# Substitutions in a nanobody designed against an HD domain-containing protein

The target is an HD domain-containing protein from Bacillota.

Target sequence: MDDSSYSRQQLDDLFLKMIAYYAGDPKRIQHFTKVHSYARIIGVGEEMDAASLFILEAAAYTHDIGIKPAEEKYGSSDGKLQEQEGPIVAQKMLSELGFENYIIDRICYLIGHHHTYDNVEGLDYQVLIEADFLVNLYEDDINRNGIESAYKNIFRTDTGKRIFEEMFFGESEKS

Starting nanobody (numbered sequentially, not by an antibody scheme): DVQLQASGGGSVQAGGSLRLSCVASQNVNSFRLTGWYRQVPGSQRERVALILGIVEDYAGSVEGRFTISRDNAKNSIYLQMNNLKPEDSAVYYCRAKDNRSYWGQGTQVTVSS

Folding the sequences together gives this model.
């Protein structure tokens, strides 16, 4: 009831704030909702500590927050512009929701690097990348060879690999 | 705003090679998805080769023969096409996508038997 209840409430408030932020864009809302679900369950399966899991879940909701300001300011939402603009908006939103500064700093770091796949630092960063790929491989209708390449080159966690295998390599369950 | 300019098409005999280039107005590593598509008149545009993040994906008909790459220093996306076949003849379009899609103007590839 205590710390987990407060953490869940902050995450629910953030989720509702992100829905309002992307009002009228159901594709974007569904995207970050799916990324959050995969990130949470992979993080649980990897036995992440409570603080790291909280950071990961918040980052999953907010990782694409930079699309809107990038498009508004520059007419482009390319990854560099998102990494530049996203942390600015996220800092303000998370502060208004009462997140602690050290948590905000890590979330903003993840937002600012979520298109960078070399030198991945930390399990939260790795899990976020895996969750985002699980969603994007389907949404972008990637062929079998690209799916196999992603499995080999992106996925590192045991839980992420197991989910990947069931989603993309899976067969009917045996009795 | 993002502009893409495709080039490198031409005529070649079956078994030959071509290299397509697509110059972007900004950093190609910044896009979540970059790629090449092709279209034969009267058909829908079909995927040929994509890069999603760092993951390469190919249509089955070109796997092993085509190689997609990016050169961030030159803001360019390439398609190396080897062992070309008459059925590879099409207009080839480059694409860059994050939230929006941006398309090049196309370059014609003609493979004669």
């Amino acid at each position: 009831m205590d710390d987990s209840s407060y953490s869940r409430q902050q995450l629910d408030d953030l989720f509702l704030k992100m829905i309002a932020y992307y009002a009228g864009d159901p594709k974007r809302i569904q995207h970050f909702t799916k990324v959050h679900s995969y990130a949470r369950i992979i993080g649980v399966g990897e036995e992440m500590d409570a603080a790291s899991l909280f950071i990961l879940e918040a980052a999953a909701y907010t990782h694409d927050i930079g699309i809107k300001p990038a498009e508004e300011k520059y007419g482009s939402s390319d990854g560099k512009l998102q990494e530049q603009e996203g942390p600015i908006v996220a800092q303000k939103m998370l502060s208004e929701l009462g997140f602690e500064n050290y948590i905000i700093d890590r979330i903003c770091y993840l937002i600012g690097h979520h298109h960078t796949y070399d030198n991945v630092e930390g399990l939260d960063y790795q899990v976020l990348i895996e969750a985002d790929f699980l969603v994007n491989l389907y949404e972008d209708d990637i062929n079998r060879n690209g799916i196999e390449s992603a499995y080999k080159n992106i996925f590192r966690t045991d839980t992420g690999k197991r989910i990947f295998e069931e989603m993309f390599f899976g067969e009917s369950e045996k009795s | 705003d993002v502009q893409l300019q495709a080039s490198g098409g031409g005529s070649v005999q079956a078994g030959g090679s071509l290299r397509l280039s697509c110059v972007a107005s900004q950093n190609v590593n910044s896009f979540r998805l970059t790629g090449w598509y092709r279209q034969v008149p009267g058909s829908q545009r079909e995927r040929v080769a994509l890069i999603l993040g760092i993951v390469e994906d190919y249509a089955g008909s070109v796997e092993g023969r085509f190689t997609i790459s990016r050169d961030n220093a030159k803001n360019s996306i390439y398609l190396q096409m080897n062992n070309l076949k008459p059925e590879d003849s099409a207009v080839y379009y480059c694409r860059a996508k994050d939230n929006r899609s941006y398309w090049g103007q196309g370059t014609q590839v003609t493979v004669s038997s």

All structures and binding effects described here are computed predictions; none has been measured.

## 1. L52F+D98N

If L52F+D98N is introduced, the binder is predicted to bind the target worse. In the starting design, L52 in CDR2 rests against target F133, N136, L137 and I142, while D98 in CDR3 hydrogen-bonds to target Q82 and the G79 backbone. The mutant cannot be placed reliably, and either the added bulk or the lost charge could be responsible. The starting design remains the current lead.

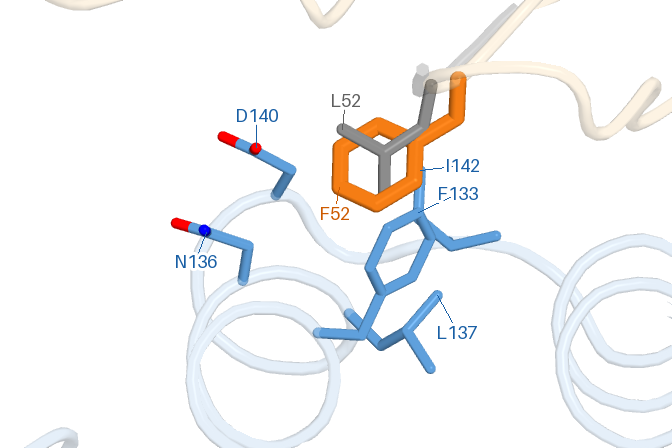
Binder L52F with target F133, N136, L137 and I142; the old side chain is gray, the new one orange and target residues blue. Throughout, dashed lines are the polar contacts of just the one model drawn; the description keeps to bonds found in a majority of the models.

## 2. V55I

With V55I in place, predicted binding stays about level. The larger CDR2 side chain still meets target F133, S149, A150 and I154, but no longer G146. Binder L52 also loses target L137, and binder D98 its hydrogen bond to target G79. The site appears to tolerate an extra carbon without benefit, and V55 is retained.

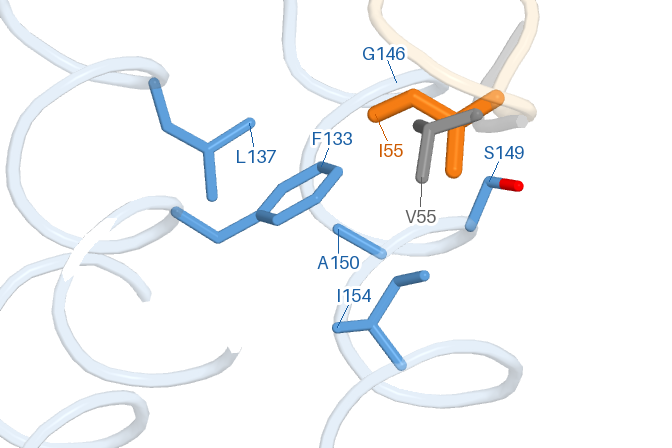
Binder V55I with target F133, G146, S149, A150 and I154.

## 3. Q26R+N99R

Once Q26R+N99R is in the sequence, affinity is expected to be much lower. Q26 in CDR1 hydrogen-bonds to target S76 and D78, and N99 in CDR3 to target R28 and E71. No dependable complex emerges for the mutant, which is discarded. An arginine near target R28 might be repelled, but neither substitution is tested alone.

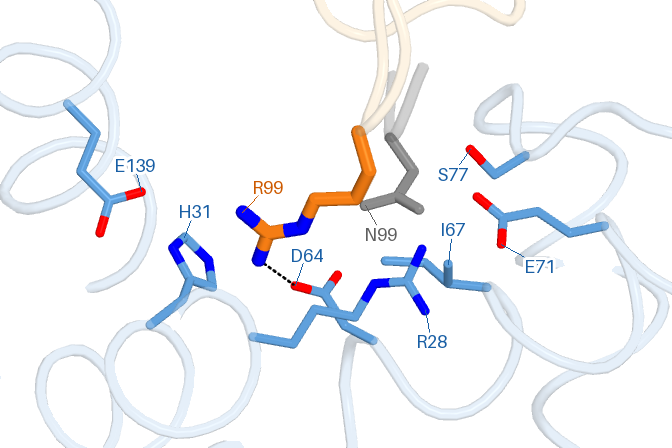
Binder N99R with target R28, I67, E71 and S77.

## 4. L50R+Y58N

If L50R+Y58N is made, modelled binding is weaker, and the current lead stands. In CDR2, L50 only grazes target I142, and Y58 bonds through its backbone to target N143 and N145. Placing a charge beside the nonpolar I142 may be costly, although the mutant's uncertain placement leaves the cause open.

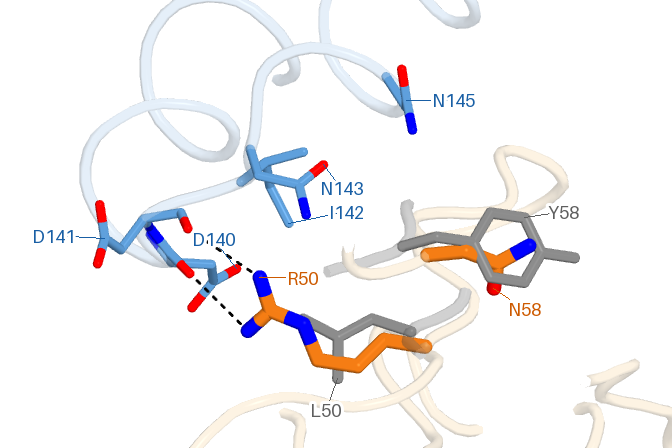
Binder L50R+Y58N with target D140, D141, I142, N143 and N145.

## 5. L33I

With L33I in place, predicted binding rises. Both isomers at this CDR1 position lie against target D140, and binder L50 now makes fuller contact with target I142. The β-branched side chain may adjust nearby packing, an indirect explanation at best. This mutant becomes the current lead.

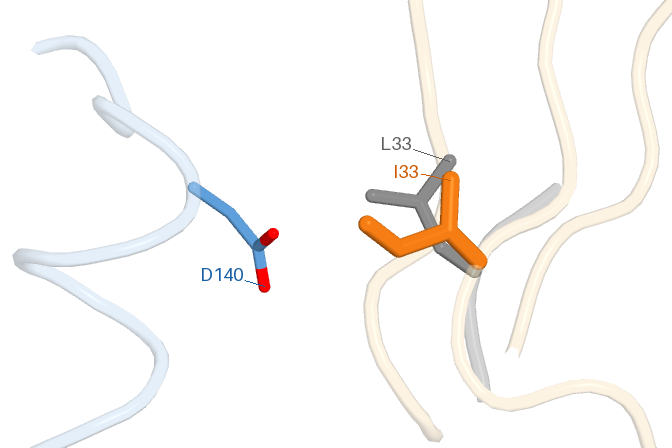
Binder L33I with target D140.

## 6. I54W+Y58L

Once I54W+Y58L is in the sequence, computed affinity is far lower. Binder I54 sits against target Y117 and I154, and binder Y58 touches target N145 in addition to making its backbone bonds. Tryptophan may crowd the first site, or leucine may replace the tyrosine ring poorly. No trustworthy structure distinguishes these possibilities, and both substitutions are dropped.

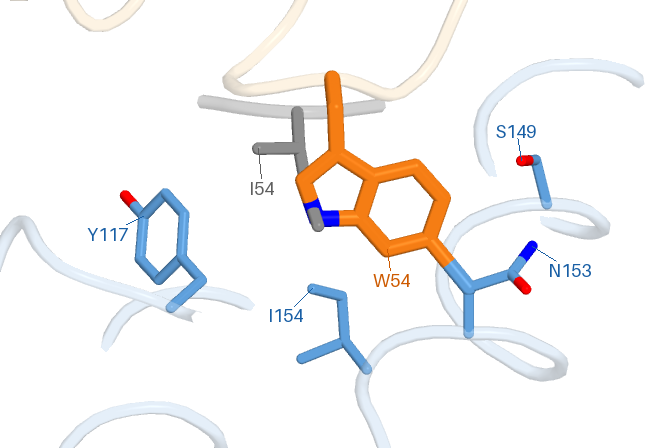
Binder I54W with target Y117, S149, N153 and I154.

## 7. N99P+Y102N

If N99P+Y102N is introduced, the binder is expected to bind much worse. In CDR3, N99 hydrogen-bonds to target R28 and E71, and Y102 to the backbone of target G75. Proline lacks a polar side chain and constrains the loop, while asparagine has less reach than tyrosine. Either could matter; the mutant's binding mode is unresolved, and it is set aside.

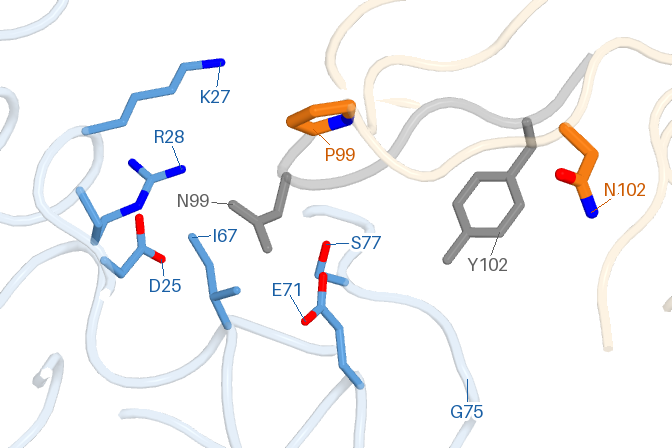
Binder N99P+Y102N, overlaid on the earlier design's pose, with target R28, I67, E71 and G75.

## 8. D98E

With D98E in place, modelled binding stays roughly level. The longer side chain preserves the contact with target S77 and the hydrogen bond to Q82, and adds packing against I67 and Q82. However, it approaches the negatively charged target D64, and binder N99 loses its contacts with target E71. These effects may cancel, and the current lead is unchanged.

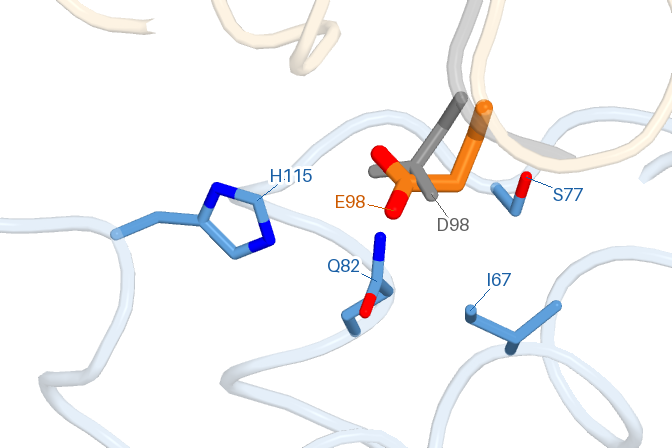
Binder D98E with target I67, S77, Q82 and H115.

## 9. L52P

Once L52P is in the sequence, predicted affinity is far lower, so leucine stays. Binder L52 covers target F133, N136 and I142, whereas the mutant has no reliable bound arrangement. Proline probably sacrifices hydrophobic contact and may distort the CDR2 backbone.

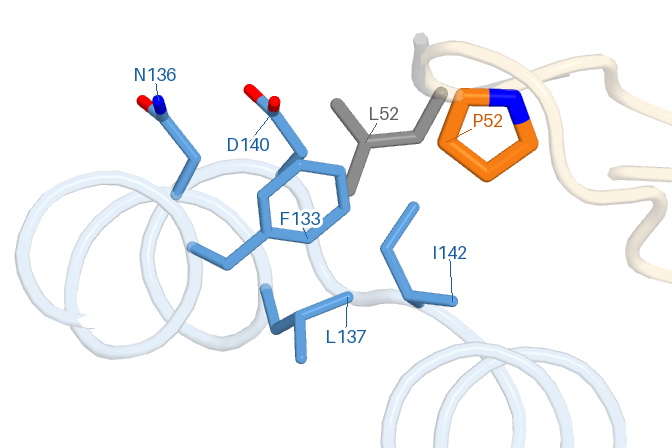
Binder L52P with target F133, N136, L137 and I142.

## 10. G53Y+D98E

If G53Y+D98E is made, the binder is predicted to bind better. G53 in CDR2 scarcely reaches target Y117, but tyrosine lies against target H115, Y117 and F133 and hydrogen-bonds to D132. A ring bearing a hydroxyl suits this aromatic patch with its neighbouring carboxylate. Binder E98 repeats its contacts from mutant 8, while binder N99 loses packing against target E71 and binder R100 gains a bond to the target G75 backbone. Because D98E alone is about neutral, G53Y likely supplies the gain. Both substitutions enter the current lead.

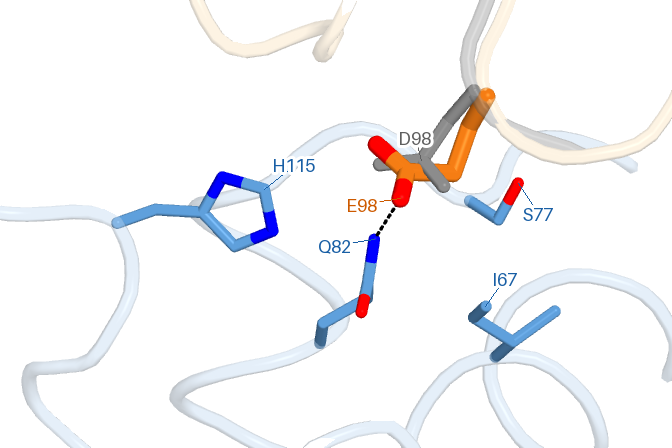
Binder D98E with target I67, S77, Q82 and H115.

## 11. L52I+D57H

With L52I+D57H in place, computed binding falls sharply. Binder L52 occupies the patch around target F133 and L137, while D57 in CDR2 hydrogen-bonds to target N143 and the backbones of N143 and G146. Altered branching could spoil the packing, or histidine could disrupt the polar network. The mutant cannot be positioned with confidence and is not kept.

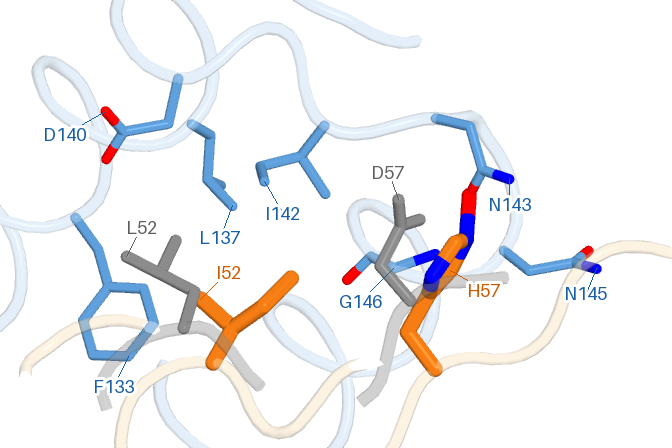
Binder L52I+D57H with target F133, L137, I142, N143 and G146.

## 12. Y102H

Once Y102H is in the sequence, affinity is predicted to be higher. The smaller CDR3 ring gives up the hydrogen bond to the target G75 backbone and only brushes that residue. Elsewhere, the backbone of binder S30 gains a bond to target H115. The local contacts do not explain the improvement. This mutant becomes the current lead.

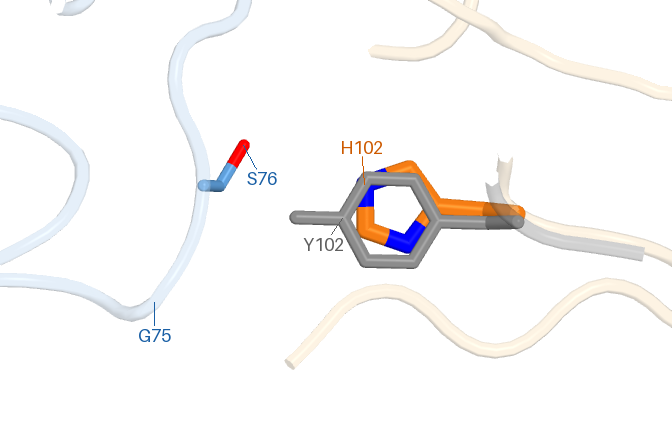
Binder Y102H with target G75 and S76.

## 13. I33V

If I33V is made, the binder is expected to bind about equally well. Valine largely withdraws from target D140, which gains a salt bridge to binder K97, and binder V2 meets target S76. Possibly offsetting these gains, binder R32 nears the like-charged target R28, and binder N99 loses its hydrogen bond to target E71. I33 is retained.

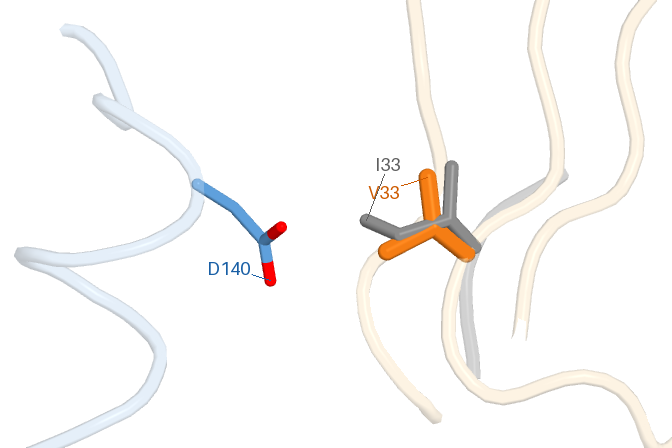
Binder I33V with target D140.

## 14. S30Y

With S30Y in place, predicted binding falls. S30 in CDR1 hydrogen-bonds to target D78 and the backbones of G79 and K80. Tyrosine rests against these residues and keeps the backbone-to-backbone bond with G79, but loses the side-chain bonds and the backbone link to target H115. A short hydroxyl side chain seems to fit here better than a ring, and serine stays.

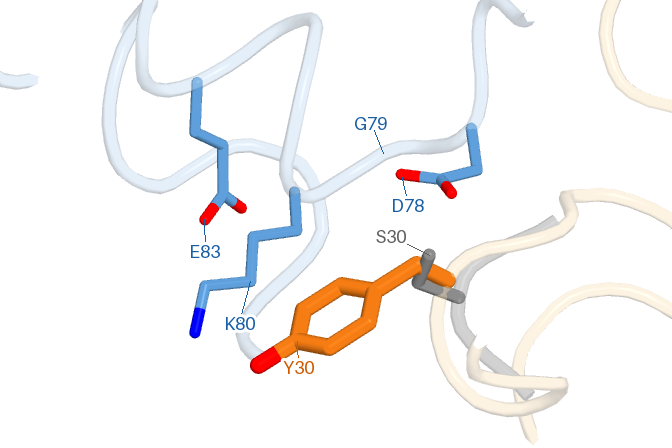
Binder S30Y with target D78, G79, K80 and E83.

## 15. F31I+L52F

Once F31I+L52F is in the sequence, modelled affinity is much lower. In CDR1, I31 exchanges the ring's packing against target D78 for a backbone hydrogen bond. Binder F52 keeps leucine's partners and adds target D140, and binder R32 and Y53 gain contacts with target N136. However, binder S30 loses its side-chain bonds to target D78, G79 and K80, gaining only a backbone bond to D78. That loss may outweigh the additions, though neither substitution can be singled out. Neither is carried forward.

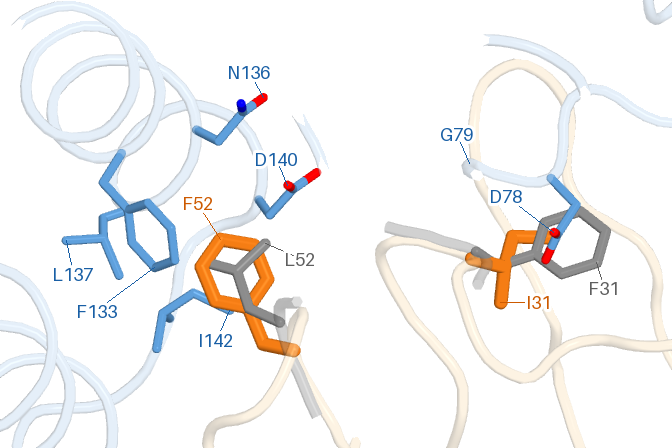
Binder F31I+L52F with target D78, G79, F133, N136 and D140.

## 16. L52N+V55T

If L52N+V55T is introduced, the binder is predicted to bind far worse. Binder L52 and V55 both contact target F133 and together cover target L137, I142, A150 and I154. Polar side chains plausibly suit this nonpolar surface poorly, although no reliable structure supports the inference. The current lead stands.

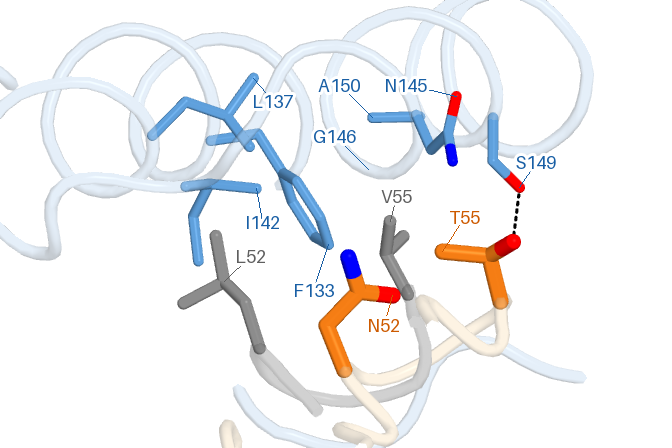
Binder L52N+V55T with target F133, L137, I142 and A150.

## Final design and target preferences

The best design is mutant 12, which carries L33I+G53Y+D98E+Y102H and is predicted to bind far better than the starting nanobody.

Final sequence: DVQLQASGGGSVQAGGSLRLSCVASQNVNSFRITGWYRQVPGSQRERVALILYIVEDYAGSVEGRFTISRDNAKNSIYLQMNNLKPEDSAVYYCRAKENRSHWGQGTQVTVSS

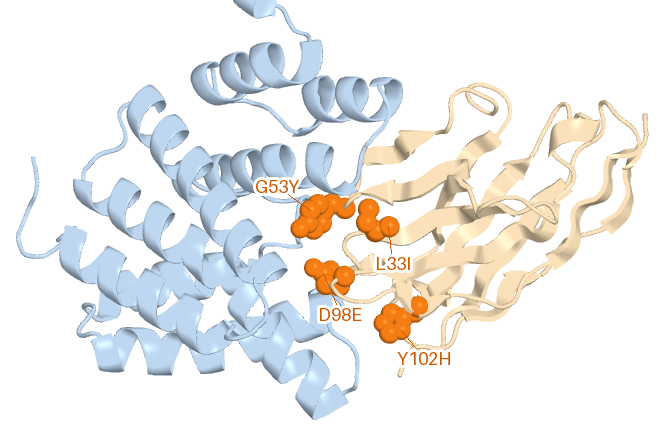
The final complex, with the target pale blue, the binder pale orange and side chains that differ from the start as orange spheres.

The predictions favor a CDR2 that covers the surface around target F133 with aliphatic side chains: leucine at 52, isoleucine at 54, and valine or isoleucine at 55. Tyrosine at 53 extends this coverage to target H115 and bonds to D132.

Around that core, the favored designs use compact polar residues: binder S30 against target D78 to K80, binder D57 against target N143 and G146, and binder N99 against target R28 and E71. They also keep binder F31 against target D78 and the salt bridge from binder R32 to target D140. Binder position 33 does best with isoleucine or valine, 98 accepts either acidic residue, and 102 prefers histidine to tyrosine.

The predictions argue directly against proline at binder position 52 and tyrosine at 30. Every other mutant that replaces binder L52, or alters F31, I54, D57, Y58 or N99, also fares worse, but those warnings rest on paired substitutions and are less certain.